Client: Which surface of the target, YopX protein, does this minibinder cover?

Consultant: It covers a stretch of strand and the loops around it. All structures and outcomes here are computed, not measured: each effect comes from comparing how well modelled interfaces rate.

Client: The target sequence is: MREILFRGKCRKSGRWIYGDLLKHGENDYSIYEEGKAYSIPVREETIGQYIGFKDYDGNRIFEGDIIKVSRKSKCGFGDIYGLVVAEWDSKQRAFVLLPSDDYFDDIRMIAVVNNKYNNPDLYKEVIA

The starting binder is: MSLAEYLRMAAEEVRETGLLFNFEYEDESGTEISALLEKNEDGNADVTIRAEGEVEELELKPQ

The two are predicted to dock like this:
Amino acid sequence: MREILFRGKCRKSGRWIYGDLLKHGENDYSIYEEGKAYSIPVREETIGQYIGFKDYDGNRIFEGDIIKVSRKSKCGFGDIYGLVVAEWDSKQRAFVLLPSDDYFDDIRMIAVVNNKYNNPDLYKEVIA
Amino acid sequence: MSLAEYLRMAAEEVRETGLLFNFEYEDESGTEISALLEKNEDGNADVTIRAEGEVEELELKPQ
């Protein structure tokens, strides 16, 4: 069964909350952490979905994550590497790795190194 | 295939992906050359070539 998970920053503390997303109304979201009897209100703009892939250390990759990747080049020599951001593309109706257009099976997602909310400057450098 | 041809091919992939491209090349005399390519602000490929401790920098534009 496909795992369905979300994250968002706690409105009060700013720490990441992981679990089941609840919509209570317009601009009113909370997340239930696994094994908790209560939900925590989260900052709507930080909400992201688990994209269904893990890095080499087993960390789940979420929408907005900045990920170290590598693959063999398409030229038949040398290596391609760098940082990408996992994002939802509404035109393709799929998660993609920006700025590259690689399919997930064609590139190694080595390590989650940051996210666009914790490090917006790095995010801007990656997508430039 | 010549170094120039390798660089041209690598530059195309760099311009398309926005990622770094690294390869090693050995000339006929056995000199090892490493090349690193990255996309610049103009959308072209900047190349750094290292051979025997020497460094050369150049920019490759599309044909």

How do they meet?

Consultant: The binder's first strand pairs with target Asp79 and Tyr81 through backbone hydrogen bonds. Its first helix lies against the target loop carrying Ser73, Lys74, Cys75 and Phe77. This design is the initial baseline, and each variant is compared with the best so far.

Client: What does Ala10→Ser + Leu19→Phe do to the binder?

Consultant: The predicted effect is strongly negative, with no reliable placement on the target. In the baseline, helix residue Ala10 touches target Phe77, while loop residue Leu19 nestles against target Ile80, Tyr81, Gly82 and Ser100. Added polarity or added bulk could be responsible.

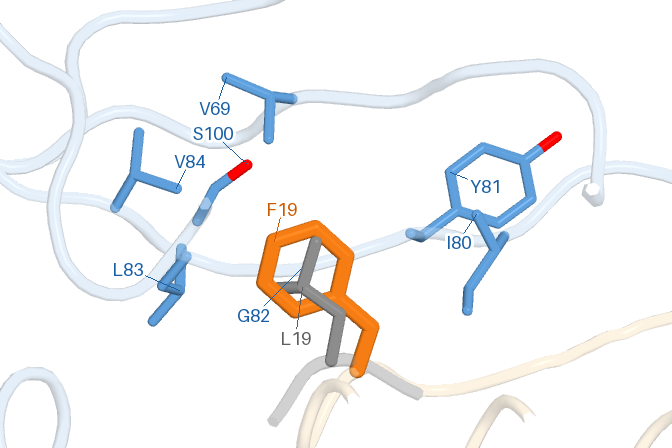
Leu19→Phe near target Ile80, Tyr81, Gly82 and Ser100, with the old side chain gray, the new one orange and target residues blue. Only one of the repeated predictions is pictured each time, with dashes for its possible hydrogen bonds; the text follows the consensus of the predictions, so the two can differ.

Client: What about Tyr6→Phe + Glu13→Asp?

Consultant: This is expected to hurt badly, and the binder's position becomes uncertain. In the baseline helix, Tyr6 rests on target Phe77, and Glu13 forms a salt bridge with target Arg71 and a hydrogen bond to the Lys74 backbone. The shorter Asp may struggle to reach both, though Tyr6 also loses its hydroxyl.

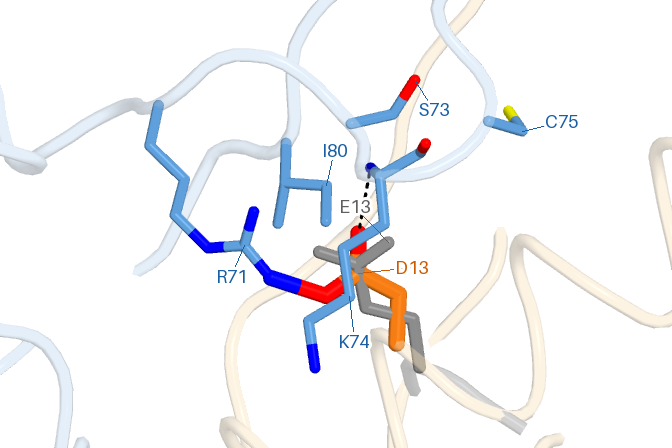
Glu13→Asp beside target Arg71, Ser73 and Lys74.

Client: And Leu19→Ile alone?

Consultant: The predicted effect is sharply negative, leaving no trustworthy complex. Ile is as large and hydrophobic as Leu but branches closer to the backbone, so the spot by target Ile80 and Gly82 appears sensitive to shape.

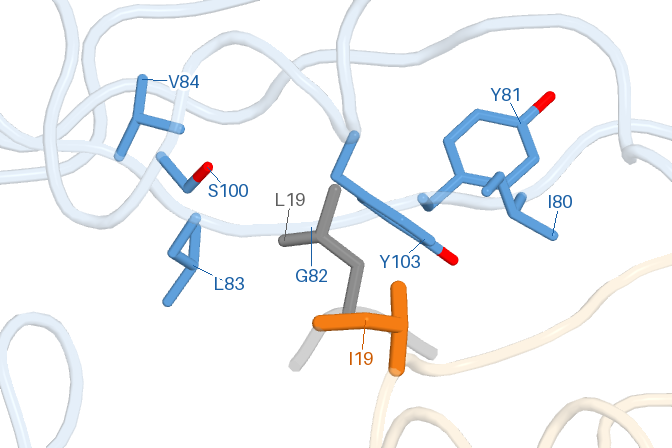
Leu19→Ile near target Ile80, Tyr81 and Gly82.

Client: How does Leu20→Phe fare?

Consultant: It is expected to hurt. Either residue at this strand position touches target Tyr81 and hydrogen-bonds to it backbone to backbone, so the contacts don't explain the drop.

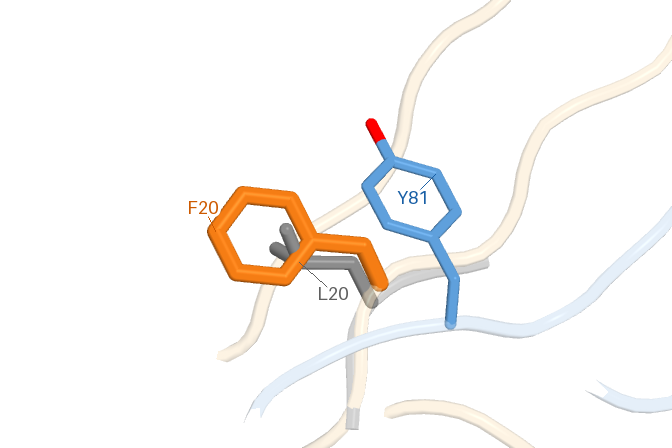
Leu20→Phe beside target Tyr81.

Client: What happens with Tyr6→Lys + Leu20→Lys?

Consultant: The predicted effect is positive, and this becomes the baseline. Lys6 still touches target Phe77, and Lys20 keeps the pairing and contact with target Tyr81, plausibly using the hydrocarbon part of its side chain. Binder Glu13 gains a hydrogen bond to target Ser73 and binder Thr17 meets target Ser100, while binder Met9 and Ala10 leave Phe77. Neither mutation can take the credit alone.

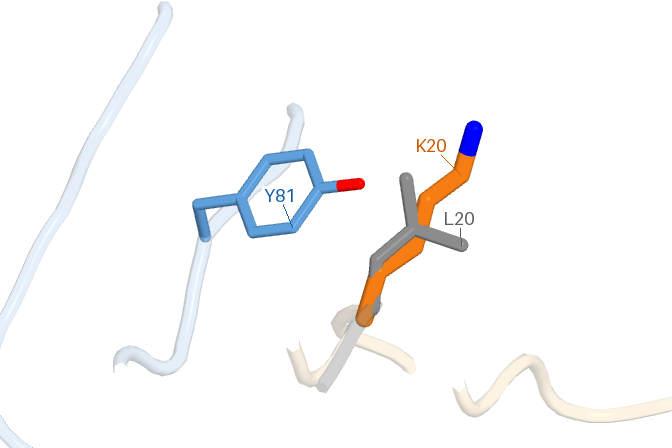
Leu20→Lys beside target Tyr81.

Client: From there, what about Leu19→Ile + Lys20→Glu + Phe21→Asn?

Consultant: The predicted effect is heavily negative, with no dependable binding arrangement. The variant reverses the charge beside target Tyr81 and removes a binder ring that lies against target Ser73, Cys75, Phe77, Gly78 and Ile80. However, Leu19→Ile is damaging by itself in the starting design and may suffice here.

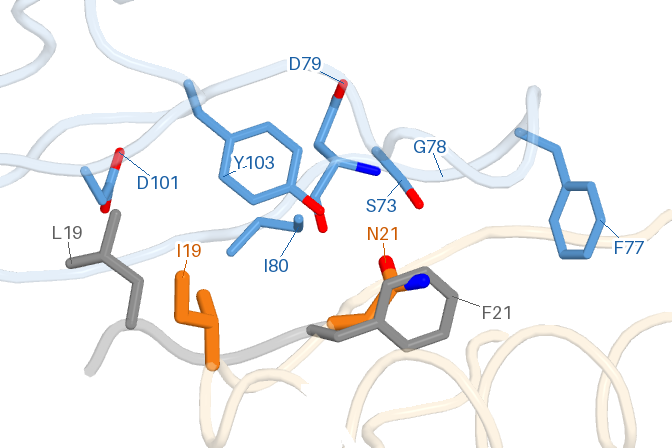
Phe21→Asn and Leu19→Ile near target Ser73, Phe77 and Ile80.

Client: And Ala10→Asn + Gly18→Phe?

Consultant: That is expected to hurt greatly, and the model cannot place the binder with confidence. Baseline Ala10 only grazes target Cys75, as loop residue Gly18 does target Pro99. Glycine permits backbone angles that Phe resists, so the loop may be strained, but the two mutations aren't separated.

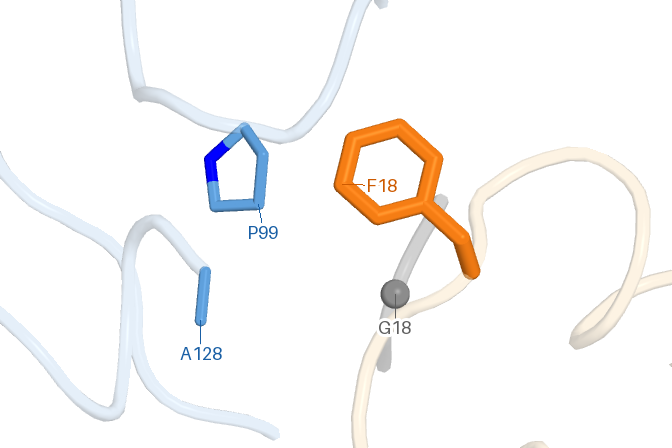
Gly18→Phe near target Pro99.

Client: What comes of Leu19→His + Phe23→Leu?

Consultant: A large negative effect is predicted, again without a settled position. His puts a polar ring where binder Leu19 meets target Val69 and Ile80, and Leu replaces the strand's aromatic contact with target Phe77. Either could matter.

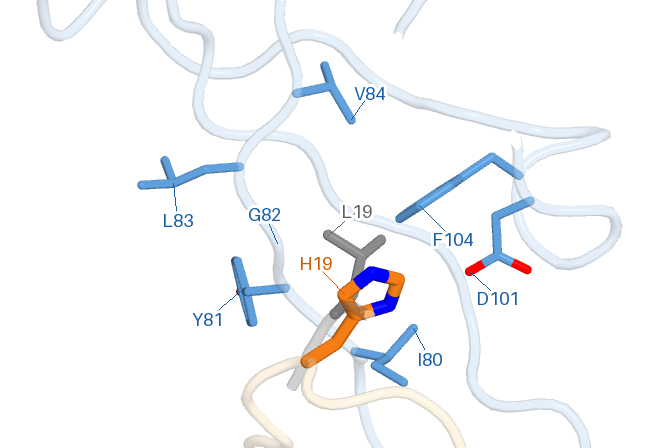
Leu19→His near target Ile80, Tyr81 and Gly82.

Client: How about Glu13→Ala + Phe23→Tyr?

Consultant: It is expected to hurt severely, and the modelled complex is unreliable. Ala cannot make Glu13's salt bridge to target Arg71 or its side-chain hydrogen bonds to target Ser73 and Lys74. That seems the likelier cause, although the hydroxyl added near target Phe77 may contribute.

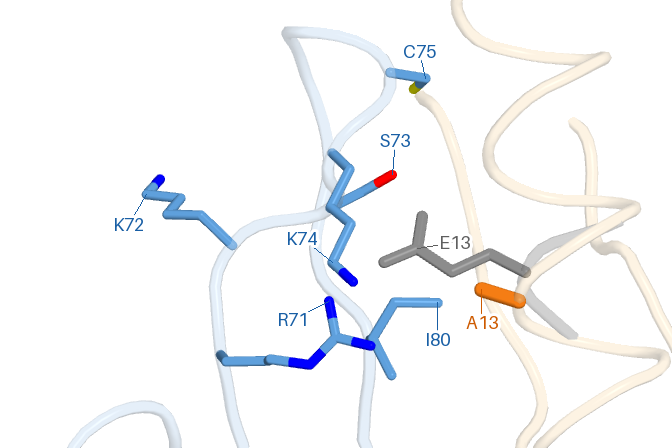
Glu13→Ala near target Arg71, Ser73 and Lys74, with the variant laid onto the earlier design's pose.

Client: What does Phe21→Leu do?

Consultant: It is expected to help, and it is carried forward. Leu keeps the contacts with target Ser73 and Ile80 but gives up Cys75, Phe77 and Gly78. Binder Glu24 gains a backbone hydrogen bond with target Phe77, binder Thr17 reaches target Ile80, and binder Glu13 trades its bond to target Ser73 for one to the Cys75 backbone. The smaller side chain may let the target loop settle more comfortably.

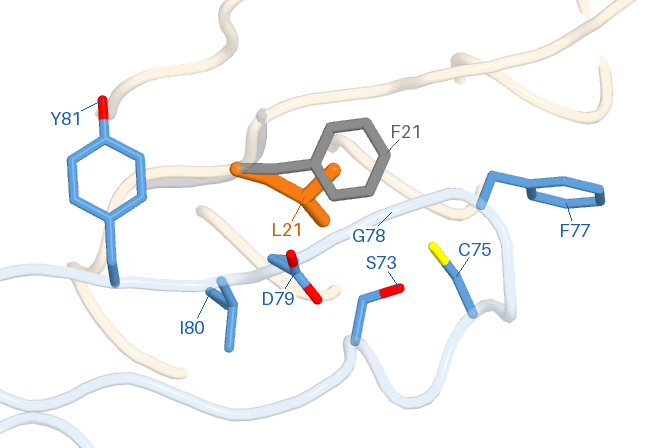
Phe21→Leu among target Ser73, Cys75, Phe77 and Ile80.

Client: And Lys20→His?

Consultant: The predicted effect is neutral, so Lys stays. His preserves the backbone bond and contact with target Tyr81. Elsewhere, binder Met9 regains target Phe77, while binder Glu24 loses its bond there and binder Thr17 and Leu19 lose target Ile80 and Val69, respectively.

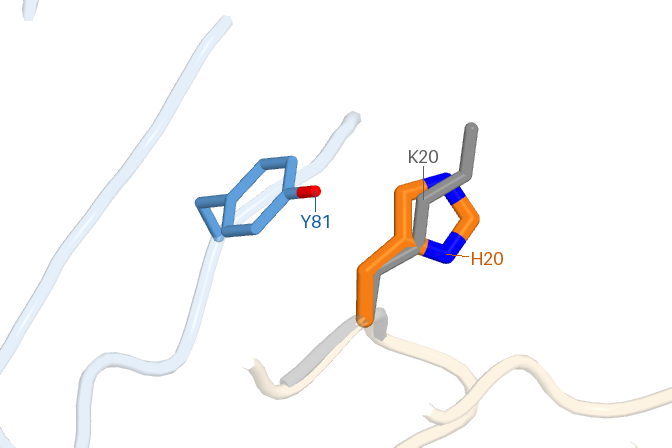
Lys20→His beside target Tyr81.

Client: What about Asn22→Pro?

Consultant: The predicted effect is strongly negative. Pro still touches target Tyr81, but the backbone hydrogen bond to target Asp79 disappears, as does binder Glu24's to target Phe77. Proline has no backbone NH and fits strands poorly, which probably disrupts the pairing. New contacts from binder Ala10 and Leu21 to Phe77 don't compensate.

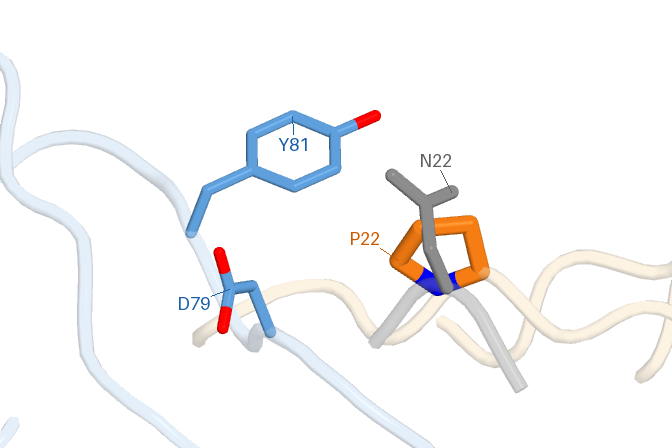
Asn22→Pro beside target Asp79 and Tyr81.

Client: How does Lys20→Ala compare?

Consultant: It is expected to make little difference, and the baseline stands. Even Ala touches target Tyr81 and keeps the backbone bond, although binder Leu36 loses its contact with that ring. Neither length nor positive charge seems necessary at position 20.

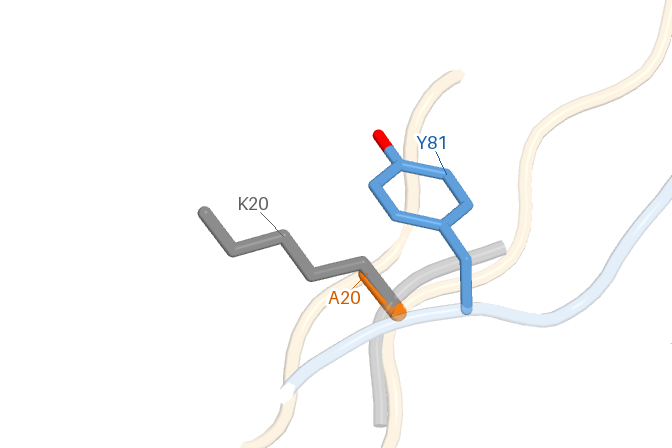
Lys20→Ala beside target Tyr81.

Client: What happens with Lys6→Ile + Ala10→Asn + Leu21→Ala?

Consultant: This is expected to help and becomes the baseline. Ile6 keeps the contact with target Phe77. Asn10 hydrogen-bonds to target Ser73 and the Phe77 backbone, where Ala only brushed Cys75. Ala21 now just skims target Asp79, Ile80 and Tyr81, and binder Glu13 switches back from target Cys75 to Ser73. Shrinking residue 21 may make room for Asn10, though no mutation is isolated. Asn10 also appears in the unfavorable variant with Gly18→Phe, so its setting seems to matter.

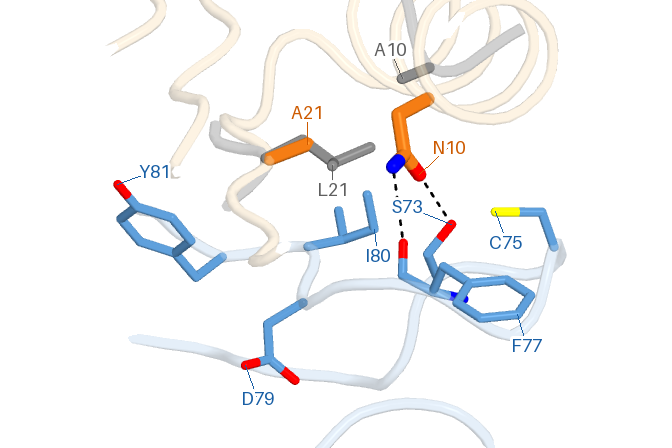
Leu21→Ala and Ala10→Asn near target Ser73, Phe77 and Ile80.

Client: And Glu13→Trp + Thr17→Asn + Asn22→Thr?

Consultant: The predicted effect is very negative, with no credible placement. Trp puts a bulky, uncharged ring where Glu13 pairs with target Arg71, a plausible cause. Thr17 and Asn22 also change, though their baseline hydrogen bonds, to target Ser100 and Asp79 respectively, come from the backbone.

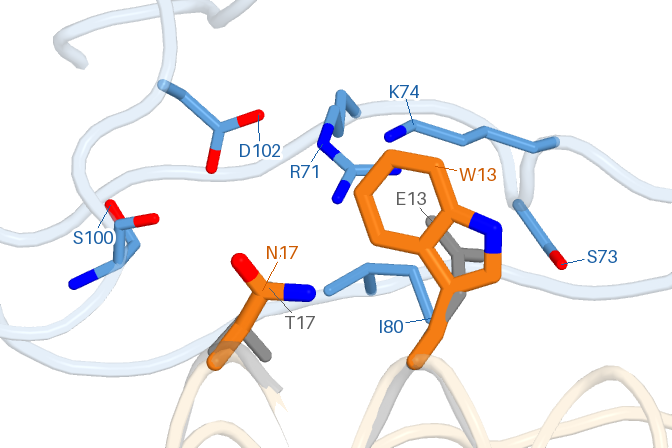
Glu13→Trp and Thr17→Asn near target Arg71, Lys74 and Ser100, with the variant laid onto the earlier design's pose.

Client: What about Glu13→Asp + Lys20→Glu + Asn22→Tyr?

Consultant: It is expected to hurt a great deal. Asp13 keeps the salt bridge to target Arg71 but loses the hydrogen bonds to Ser73 and Lys74. Glu20 and Tyr22 retain their backbone pairing, but binder Glu20 and Leu19 no longer lie against target Tyr81, and binder Thr17 leaves target Ser100. A new salt bridge from binder Glu16 to target Lys74 doesn't offset this. Charge alone may be insufficient at position 13, though the other mutations could share the blame.

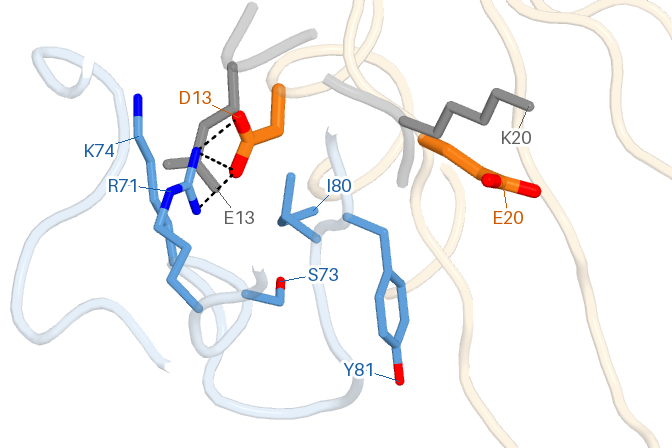
Glu13→Asp and Lys20→Glu near target Arg71, Lys74 and Tyr81.

Client: Which design comes out best overall?

Consultant: The one carrying Tyr6→Ile + Ala10→Asn + Leu20→Lys + Phe21→Ala relative to the start. Its predicted improvement is large, and its interface is modelled with confidence.

Its sequence is: MSLAEILRMNAEEVRETGLKANFEYEDESGTEISALLEKNEDGNADVTIRAEGEVEELELKPQ

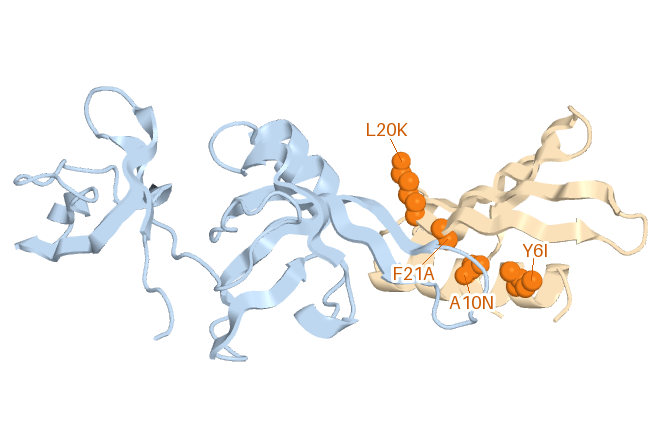
The whole final complex, with the target pale blue, the binder pale orange and side chains that differ from the start as orange spheres.

Client: So what does this target want from a binder?

Consultant: The predictions favor a strand whose backbone at positions 20 and 22 pairs with target Tyr81 and Asp79, preceded by Leu19 against target Ile80 and Gly82 and Thr17 against target Ser100. Position 20 accepts Lys, His or Ala, and position 21 does better with something smaller than Phe. On the helix, they favor Glu13 linking target Arg71, Ser73 and Lys74, and, as a set with Ala21, Asn10 bonding to the target loop and Ile6 touching target Phe77.

They argue against Ile at 19, Phe at 20 and Pro at 22. Every variant replacing Glu13 or Gly18, or putting a ring at 19, also fares much worse, although those mutations always come with others.